Scientist: The target is a CTLH domain-containing protein from Acrocarpospora corrugata: MAQDKAAEMLRNLVSFLRARSWNDSRRILDEHPELLYSAASDMLAIMIQDPQTTAMVYPGLSQAKRDPLLREHLGLLRRCREVGVGRAFAELEGR

The starting nanobody, numbered sequentially along its chain: QVQLQESGGGLVQPGGSLRLSCAASGRTFSRYAMGWFRQAPGKGREFVASIDRDGTDTDYTDSVKGRFTISRDNAKNTMYLQMNNLKPEDTATYYCARKKPGYKGFFIESMDHWGQGTQVTVSS

Modelled complex:
């Protein structure tokens, strides 16, 4: 059902967000390419506007730490669609 | 192995300025993003400012934006924090830290090396 696919995408998005390294997030994205669809980045953009939801993603972080990190992930997903996954992740080098 | 050493702390009146330095040993300074953190008595260590390896991408915690400026000189293996218009709330031990390559964010867990700290006291 469509609900099962949406729930699966949300779980994979949260895993992508919660990975501690960009290499682990790259691995999750490679395994779940649906995270490159606009539905995933749109979902993340909506989540960012709700502090209670973002607190569930990063329960150990304050709002001030969660917001920049989540926006970095949103920018990364959008960049992956613009220039490809390999180039987008290479641009994180040095950050 | 790398060592980081902060200097430039001290006692200053509100509204004053200080410039902190973080000297790094070794030959790999220019390959790493760096950050400044601080810890007030009775509080956890918190992020202050970050700078990428080239010095072009910087970030600051909200309470210091417009007052603090992070910079680096890769030829001298040194990172700086210029602190202007200091307030009593800025009183803390300031630490420089080196970020693990490939880790997300400037969190305590994402740093692989820390300096020993330099004290900044802002007192009226």
């Amino acid at each position: 059902m469509a609900q099962d696919k949406a729930a699966e995408m949300l779980r994979n998005l949260v895993s992508f967000l919660r990975a501690r390294s960009w290499n682990d997030s790259r691995r999750i994205l490679d395994e779940h390419p649906e995270l490159l669809y606009s539905a995933a980045s749109d979902m993340l953009a909506i989540m960012i506007q709700d502090p209670q939801t973002t607190a569930m993603v990063y329960p150990g972080l304050s709002q001030a730490k969660r917001d920049p990190l989540l926006r970095e992930h949103l920018g990364l997903l959008r960049r992956c669609r613009e220039v490809g996954v390999g180039r987008a992740f290479a641009e994180l080098e040095g950050r | 192995q790398v060592q980081l050493q902060e200097s430039g702390g001290g006692l200053v009146q509100p509204g004053g300025s200080l410039r902190l330095s973080c000297a790094a040993s070794g030959r790999t300074f220019s390959r790493y993003a760096m950050g400044w953190f601080r810890q007030a008595p009775g509080k956890g260590r918190e992020f202050v400012a970050s700078i990428d390896r080239d010095g072009t991408d910087t970030d600051y915690t909200d309470s210091v934006k417009g007052r603090f400026t992070i910079s680096r000189d890769n030829a001298k293996n040194t990172m700086y924090l210029q602190m202007n218009n200091l307030k009593p709330e800025d009183t803390a031990t300031y630490y420089c830290a080196r970020k693990k390559p490939g880790y997300k964010g400037f969190f305590i867990e994402s740093m692989d090396h820390w300096g020993q700290g330099t004290q900044v006291t802002v007192s009226s």

Colleague: All structures here are computed, and each effect comes from comparing predicted interfaces, not from measurement.

Scientist: What does E109D do, in the nanobody's CDR3?

Colleague: It is predicted to be harmless, with no real gain. E109 only grazes the target's R20, while the shorter aspartate forms a salt bridge with it. An exposed charge pair may barely repay the cost of shedding water. The starting design remains the current lead.

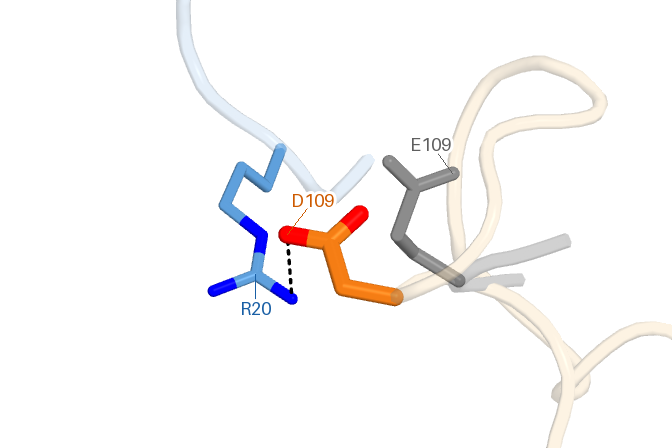
E109D beside R20, with the old side chain in gray, the new one in orange and the target's residues in blue. Only one of the repeated predictions is pictured each time, with dashes for its possible hydrogen bonds; the text counts only contacts that most of the models share.

Scientist: And Y103V, in the same loop?

Colleague: Predicted binding is essentially unchanged. Y103 rests against the target's R20, whereas valine only brushes R20 and W22. The binder's K104 gains contact with target L69, and its F107 loses target L61. The ring seems dispensable here, but valine offers no advantage and is not kept.

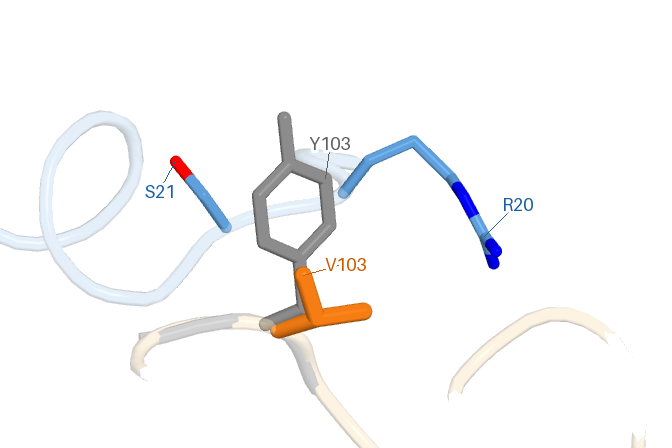
Y103V with the target's R20 and S21.

Scientist: What about its neighbor, with K104I?

Colleague: That is predicted to destabilize the complex severely. K104 lies against the target's A19, R20, S21, W22 and H73. It hydrogen bonds to the backbone of F16, L17 and A19 and to S25 and H73, and its own backbone pairs with that of R20. With isoleucine, no reliable pose emerges. A branched hydrocarbon has neither lysine's reach nor its amino group, which probably anchors the loop. The lysine stays.

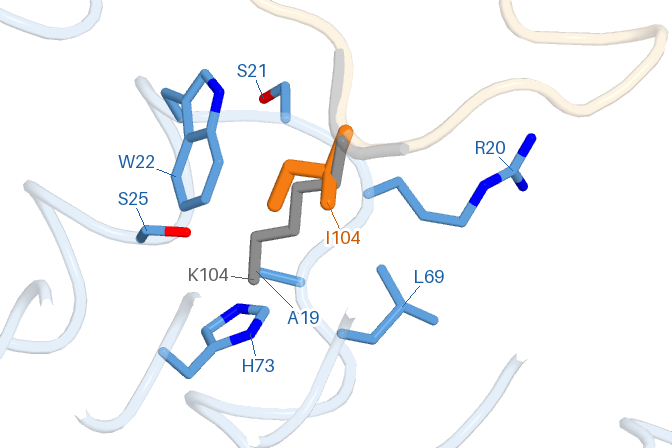
K104I among the target's A19, R20, S21, W22, S25 and H73.

Scientist: Over in CDR2, how does R53F fare?

Colleague: It performs about as well as the current lead in silico. R53 touches the target's E93 and G94, with a salt bridge to E93 and a backbone hydrogen bond to G94. Phenylalanine gives up E93 but keeps both interactions with G94, which suggests the salt bridge adds little. The mutation is not carried forward.

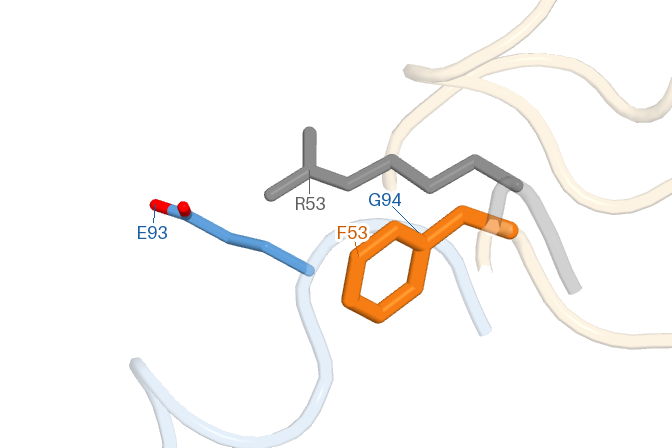
R53F next to the target's E93 and G94.

Scientist: Suppose R53L is combined with F107R in CDR3.

Colleague: The pair is expected to reduce affinity sharply and is dropped. In the current lead, R53 engages the target's E93 and G94, and F107 sits on L61, K65 and L69. The variant has no trustworthy pose. Putting a positive charge beside leucines and a lysine looks unfavorable, but I can't separate that from the effect of R53L.

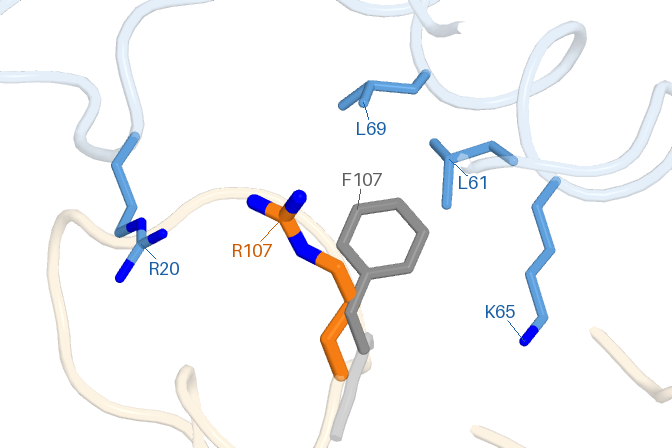
F107R with the target's R20, L61, K65 and L69.

Scientist: How about G102L with F107Y, both in CDR3?

Colleague: This variant underperforms in silico, so neither mutation is kept. G102 makes a backbone hydrogen bond to the target's W22, and F107 covers the leucine patch. With leucine added at one site and a hydroxyl at the other, the binder's placement becomes uncertain. Either mutation could be responsible.

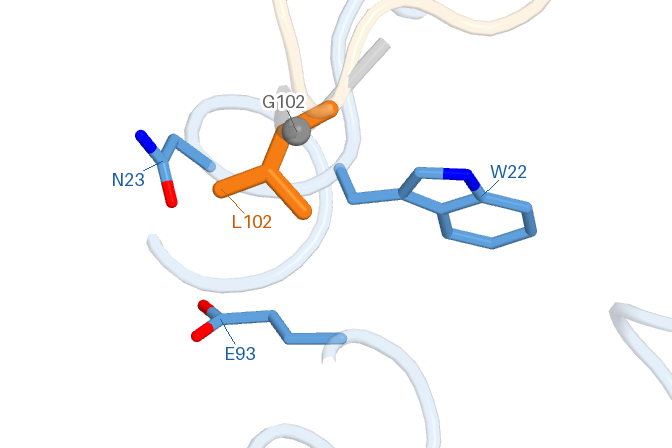
G102L near the target's W22, N23 and E93.

Scientist: What happens with F107K alone?

Colleague: It is predicted to be very harmful. The ring's contacts with the target's L61, K65 and L69 give way to no dependable pose. This time the position is isolated, and the likely explanation is that a charged amine suits the greasy helix surface poorly and may be repelled by K65. F107 stays.

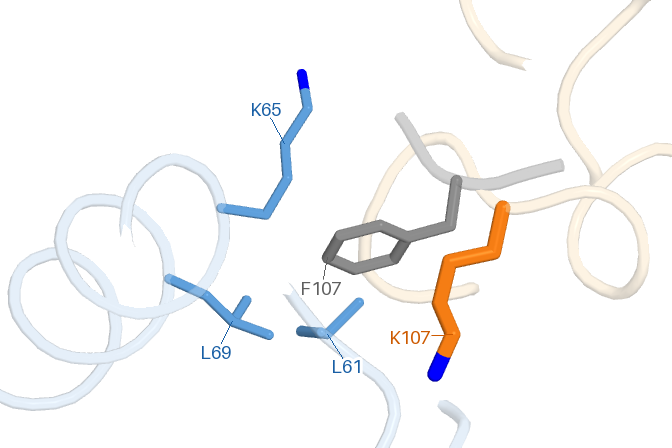
F107K with the target's L61, K65 and L69.

Scientist: And F107P?

Colleague: Proline is predicted to impair binding, though less drastically than lysine. It makes no consistent contact with the target, where phenylalanine reaches L61, K65 and L69. Being nonpolar is apparently not enough: proline is short, and it also constrains the loop's backbone. The current lead is unchanged.

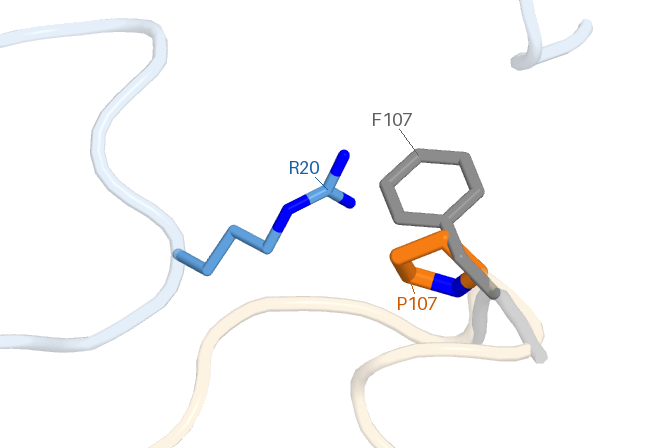
F107P and the target's R20, with the old binder laid onto the new pose.

Scientist: Back at position 102, what does G102F do?

Colleague: It is expected to enhance affinity, and it becomes the current lead. The backbone hydrogen bond to the target's W22 survives, and the new ring lies against E93. Glycine has no side chain to offer, so the gain plausibly comes from covering more target surface without disturbing that bond.

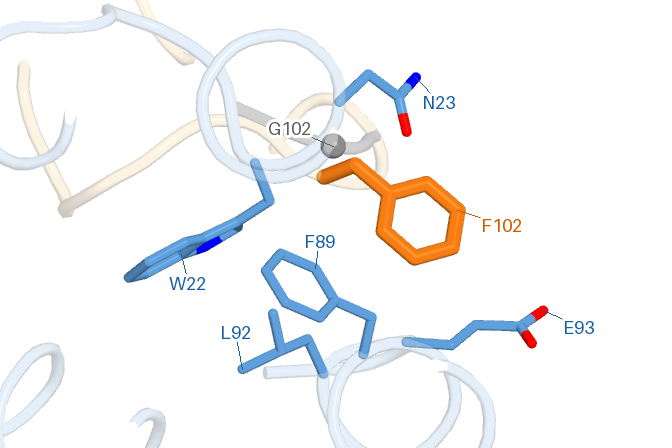
G102F with the target's W22, N23, F89, L92 and E93.

Scientist: On that background, how does K104S compare?

Colleague: It underperforms badly in silico and is discarded. K104 still nestles against the target's A19 through W22 and H73, with hydrogen bonds that include the F16 and A19 backbone, S25 and H73. Serine leaves no credible pose. It is polar, but presumably too short to reach those partners. Together with the isoleucine result, this points to a need for both length and a hydrogen-bonding tip.

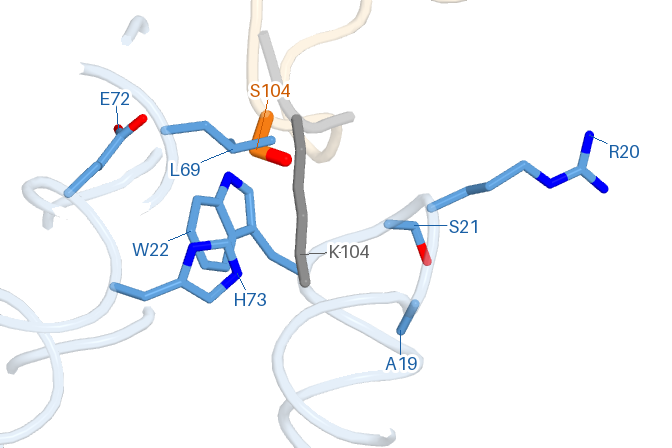
K104S with the target's A19, R20, S21, W22 and H73, the variant laid onto the earlier design's pose.

Scientist: What about R53K in CDR2?

Colleague: That is predicted to be helpful, and the current lead now carries G102F and R53K. Arginine at this stage touches the target's E93 and G94 but no longer forms the salt bridge. Lysine keeps the contact and backbone hydrogen bond with G94 and lets go of E93. It adds nothing new, so the contacts don't explain the gain.

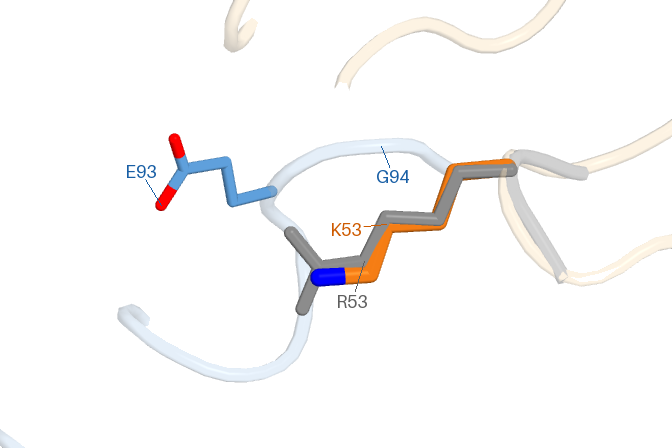
R53K beside the target's E93 and G94.

Scientist: What does S110L do in CDR3?

Colleague: It is predicted to impair binding greatly. S110 has no lasting contact with the target, and leucine only skims R20. Meanwhile the binder's F102, which in the current lead also rests on target L92, loses that contact. The bulkier residue may unsettle the loop while gaining little itself. The variant is set aside.

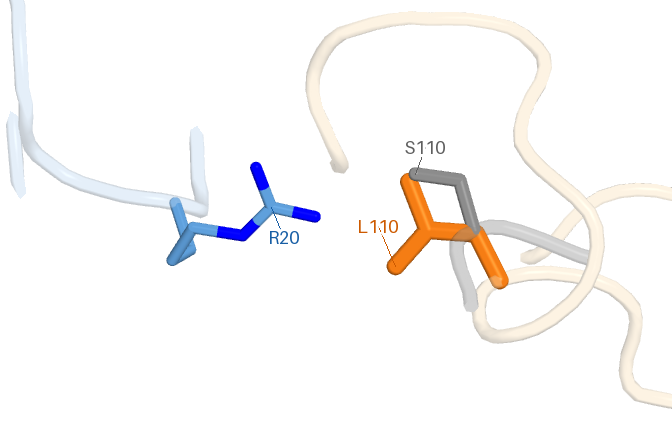
S110L near the target's R20.

Scientist: And F102S?

Colleague: A large loss of affinity is expected, so F102 stays. Serine preserves the backbone hydrogen bond to the target's W22 but loses the packing on L92 and E93, and a new contact between binder K104 and target L69 doesn't compensate. Glycine, serine and phenylalanine all make that backbone bond, so the ring's packing is probably what sets phenylalanine apart.

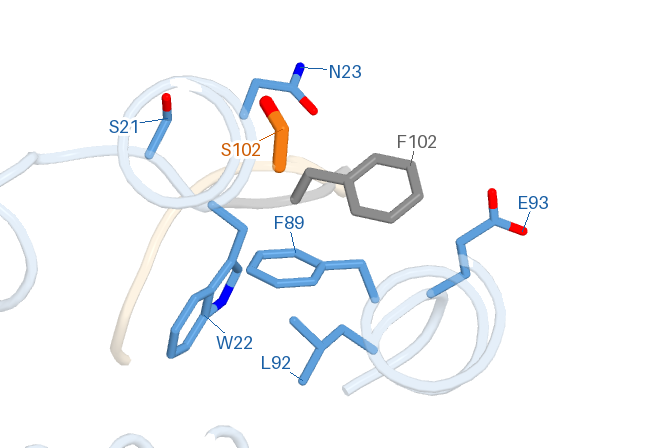
F102S with the target's W22, N23, F89, L92 and E93.

Scientist: What if K53S in CDR2 comes with K99V in CDR3?

Colleague: Together they are predicted to destabilize the complex markedly. K53 holds the target's G94, and K99 lies against R95 and hydrogen bonds to its backbone. Neither shorter replacement keeps a stable contact, and the pose shifts. The binder's A33 and D57 lose target R95, the latter giving up a salt bridge, while its D59 meets K65 and its F102 settles on W22 and N23. Losing the grip on the target's C-terminal tail probably matters, though the cost can't be assigned to either mutation. Both lysines remain.

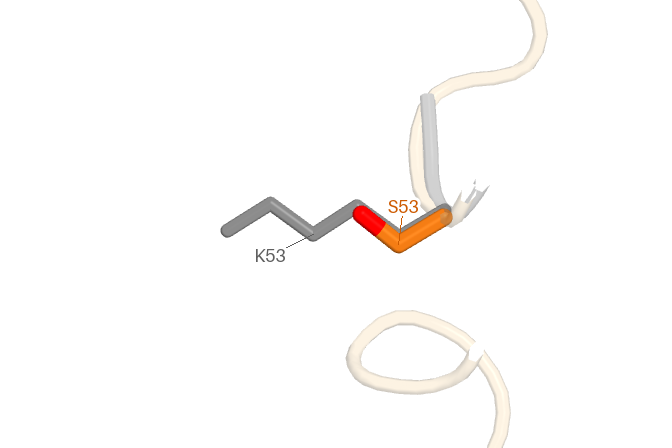
K53S, with the old binder laid onto the new pose and no target residue close enough to be drawn.

Scientist: How about D52E in CDR2 together with F107Y?

Colleague: This combination is predicted to be highly harmful and is not kept. D52 sits against the target's R95, a contact the longer glutamate fails to hold. F107 lies on L61 and L69, whereas tyrosine lies on R20, G60 and L61. The whole binder moves: its D57 forms a salt bridge with target K65 and its D59 engages S62 and K65, but its A33 loses R95 and its K53 loses G94. Again new polar contacts seem not to make up for the tail. Since F107Y never appears alone, its own effect is unresolved.

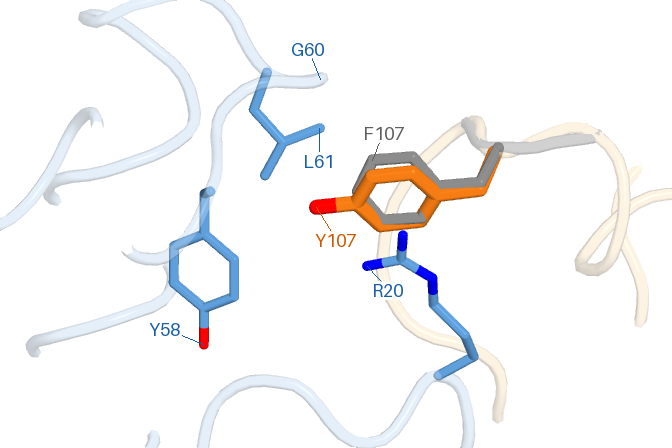
F107Y with the target's R20, Y58, G60 and L61, the old binder laid onto the new pose.

Scientist: And E109D together with S110L?

Colleague: This variant outperforms the current lead in silico and replaces it. Neither E109 nor S110 holds a regular contact with the target. Now D109 forms a salt bridge with R20 and L110 packs against it. The binder's Y103 also regains R20, while its K99 stops packing on target R95. E109D alone made no difference in the starting design, and S110L alone was strongly unfavorable in this background, so the two appear to cooperate. Perhaps aspartate holds the arginine where leucine and tyrosine can lean on it.

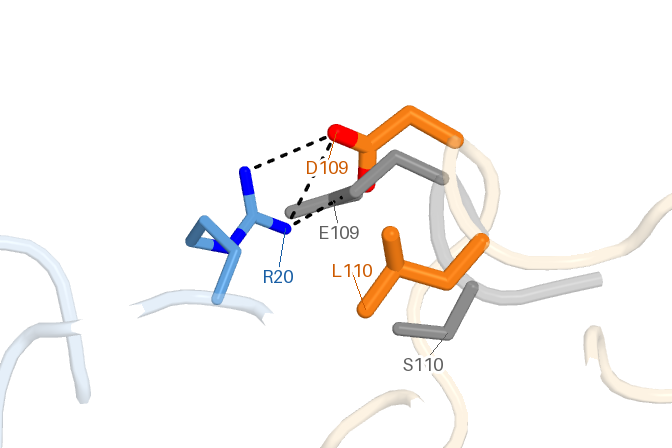
E109D and S110L around the target's R20.

Scientist: Which design is best overall?

Colleague: That one, with R53K, G102F, E109D and S110L. It is predicted to bind far better than the starting nanobody, and its modelled interface is confident. Its sequence is: QVQLQESGGGLVQPGGSLRLSCAASGRTFSRYAMGWFRQAPGKGREFVASIDKDGTDTDYTDSVKGRFTISRDNAKNTMYLQMNNLKPEDTATYYCARKKPFYKGFFIDLMDHWGQGTQVTVSS

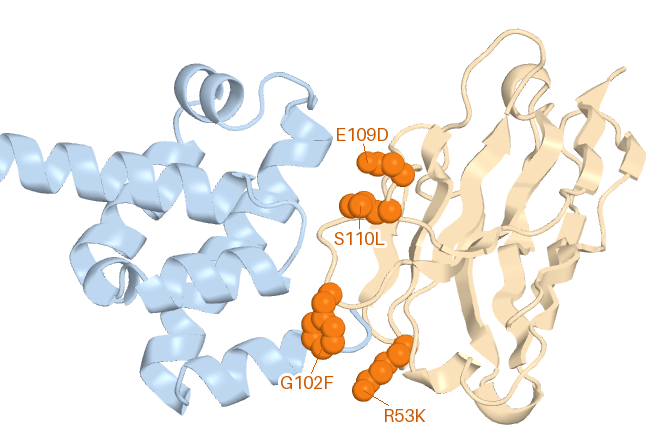
The whole final complex, with the target in pale blue, the binder in pale orange and the side chains that differ from the start as orange spheres.

Scientist: So what does this target want from a binder?

Colleague: The predictions favor an interface carried mainly by CDR3. Lysine at binder position 104 reaches into the target's F16 to S25 segment and H73, supplying length and hydrogen bonds. Phenylalanine at 102 covers target L92 and E93 while its backbone bonds to W22, and phenylalanine at 107 suits the hydrophobic surface around L61. Target R20 is best met by aspartate at 109 and leucine at 110 together, with Y103 alongside, although 103 tolerated valine in the starting design.

The predictions also favor keeping hold of the target's tail, with the binder's K53 on G94 and its K99 and A33 on R95. At 53, the backbone bond to G94 seems to matter more than a salt bridge to E93. They argue against shortening 104 or making it purely hydrophobic, shrinking 102, putting a positive charge or proline at 107, adding L110 without D109, and any combination that pulls the binder off G94 and R95.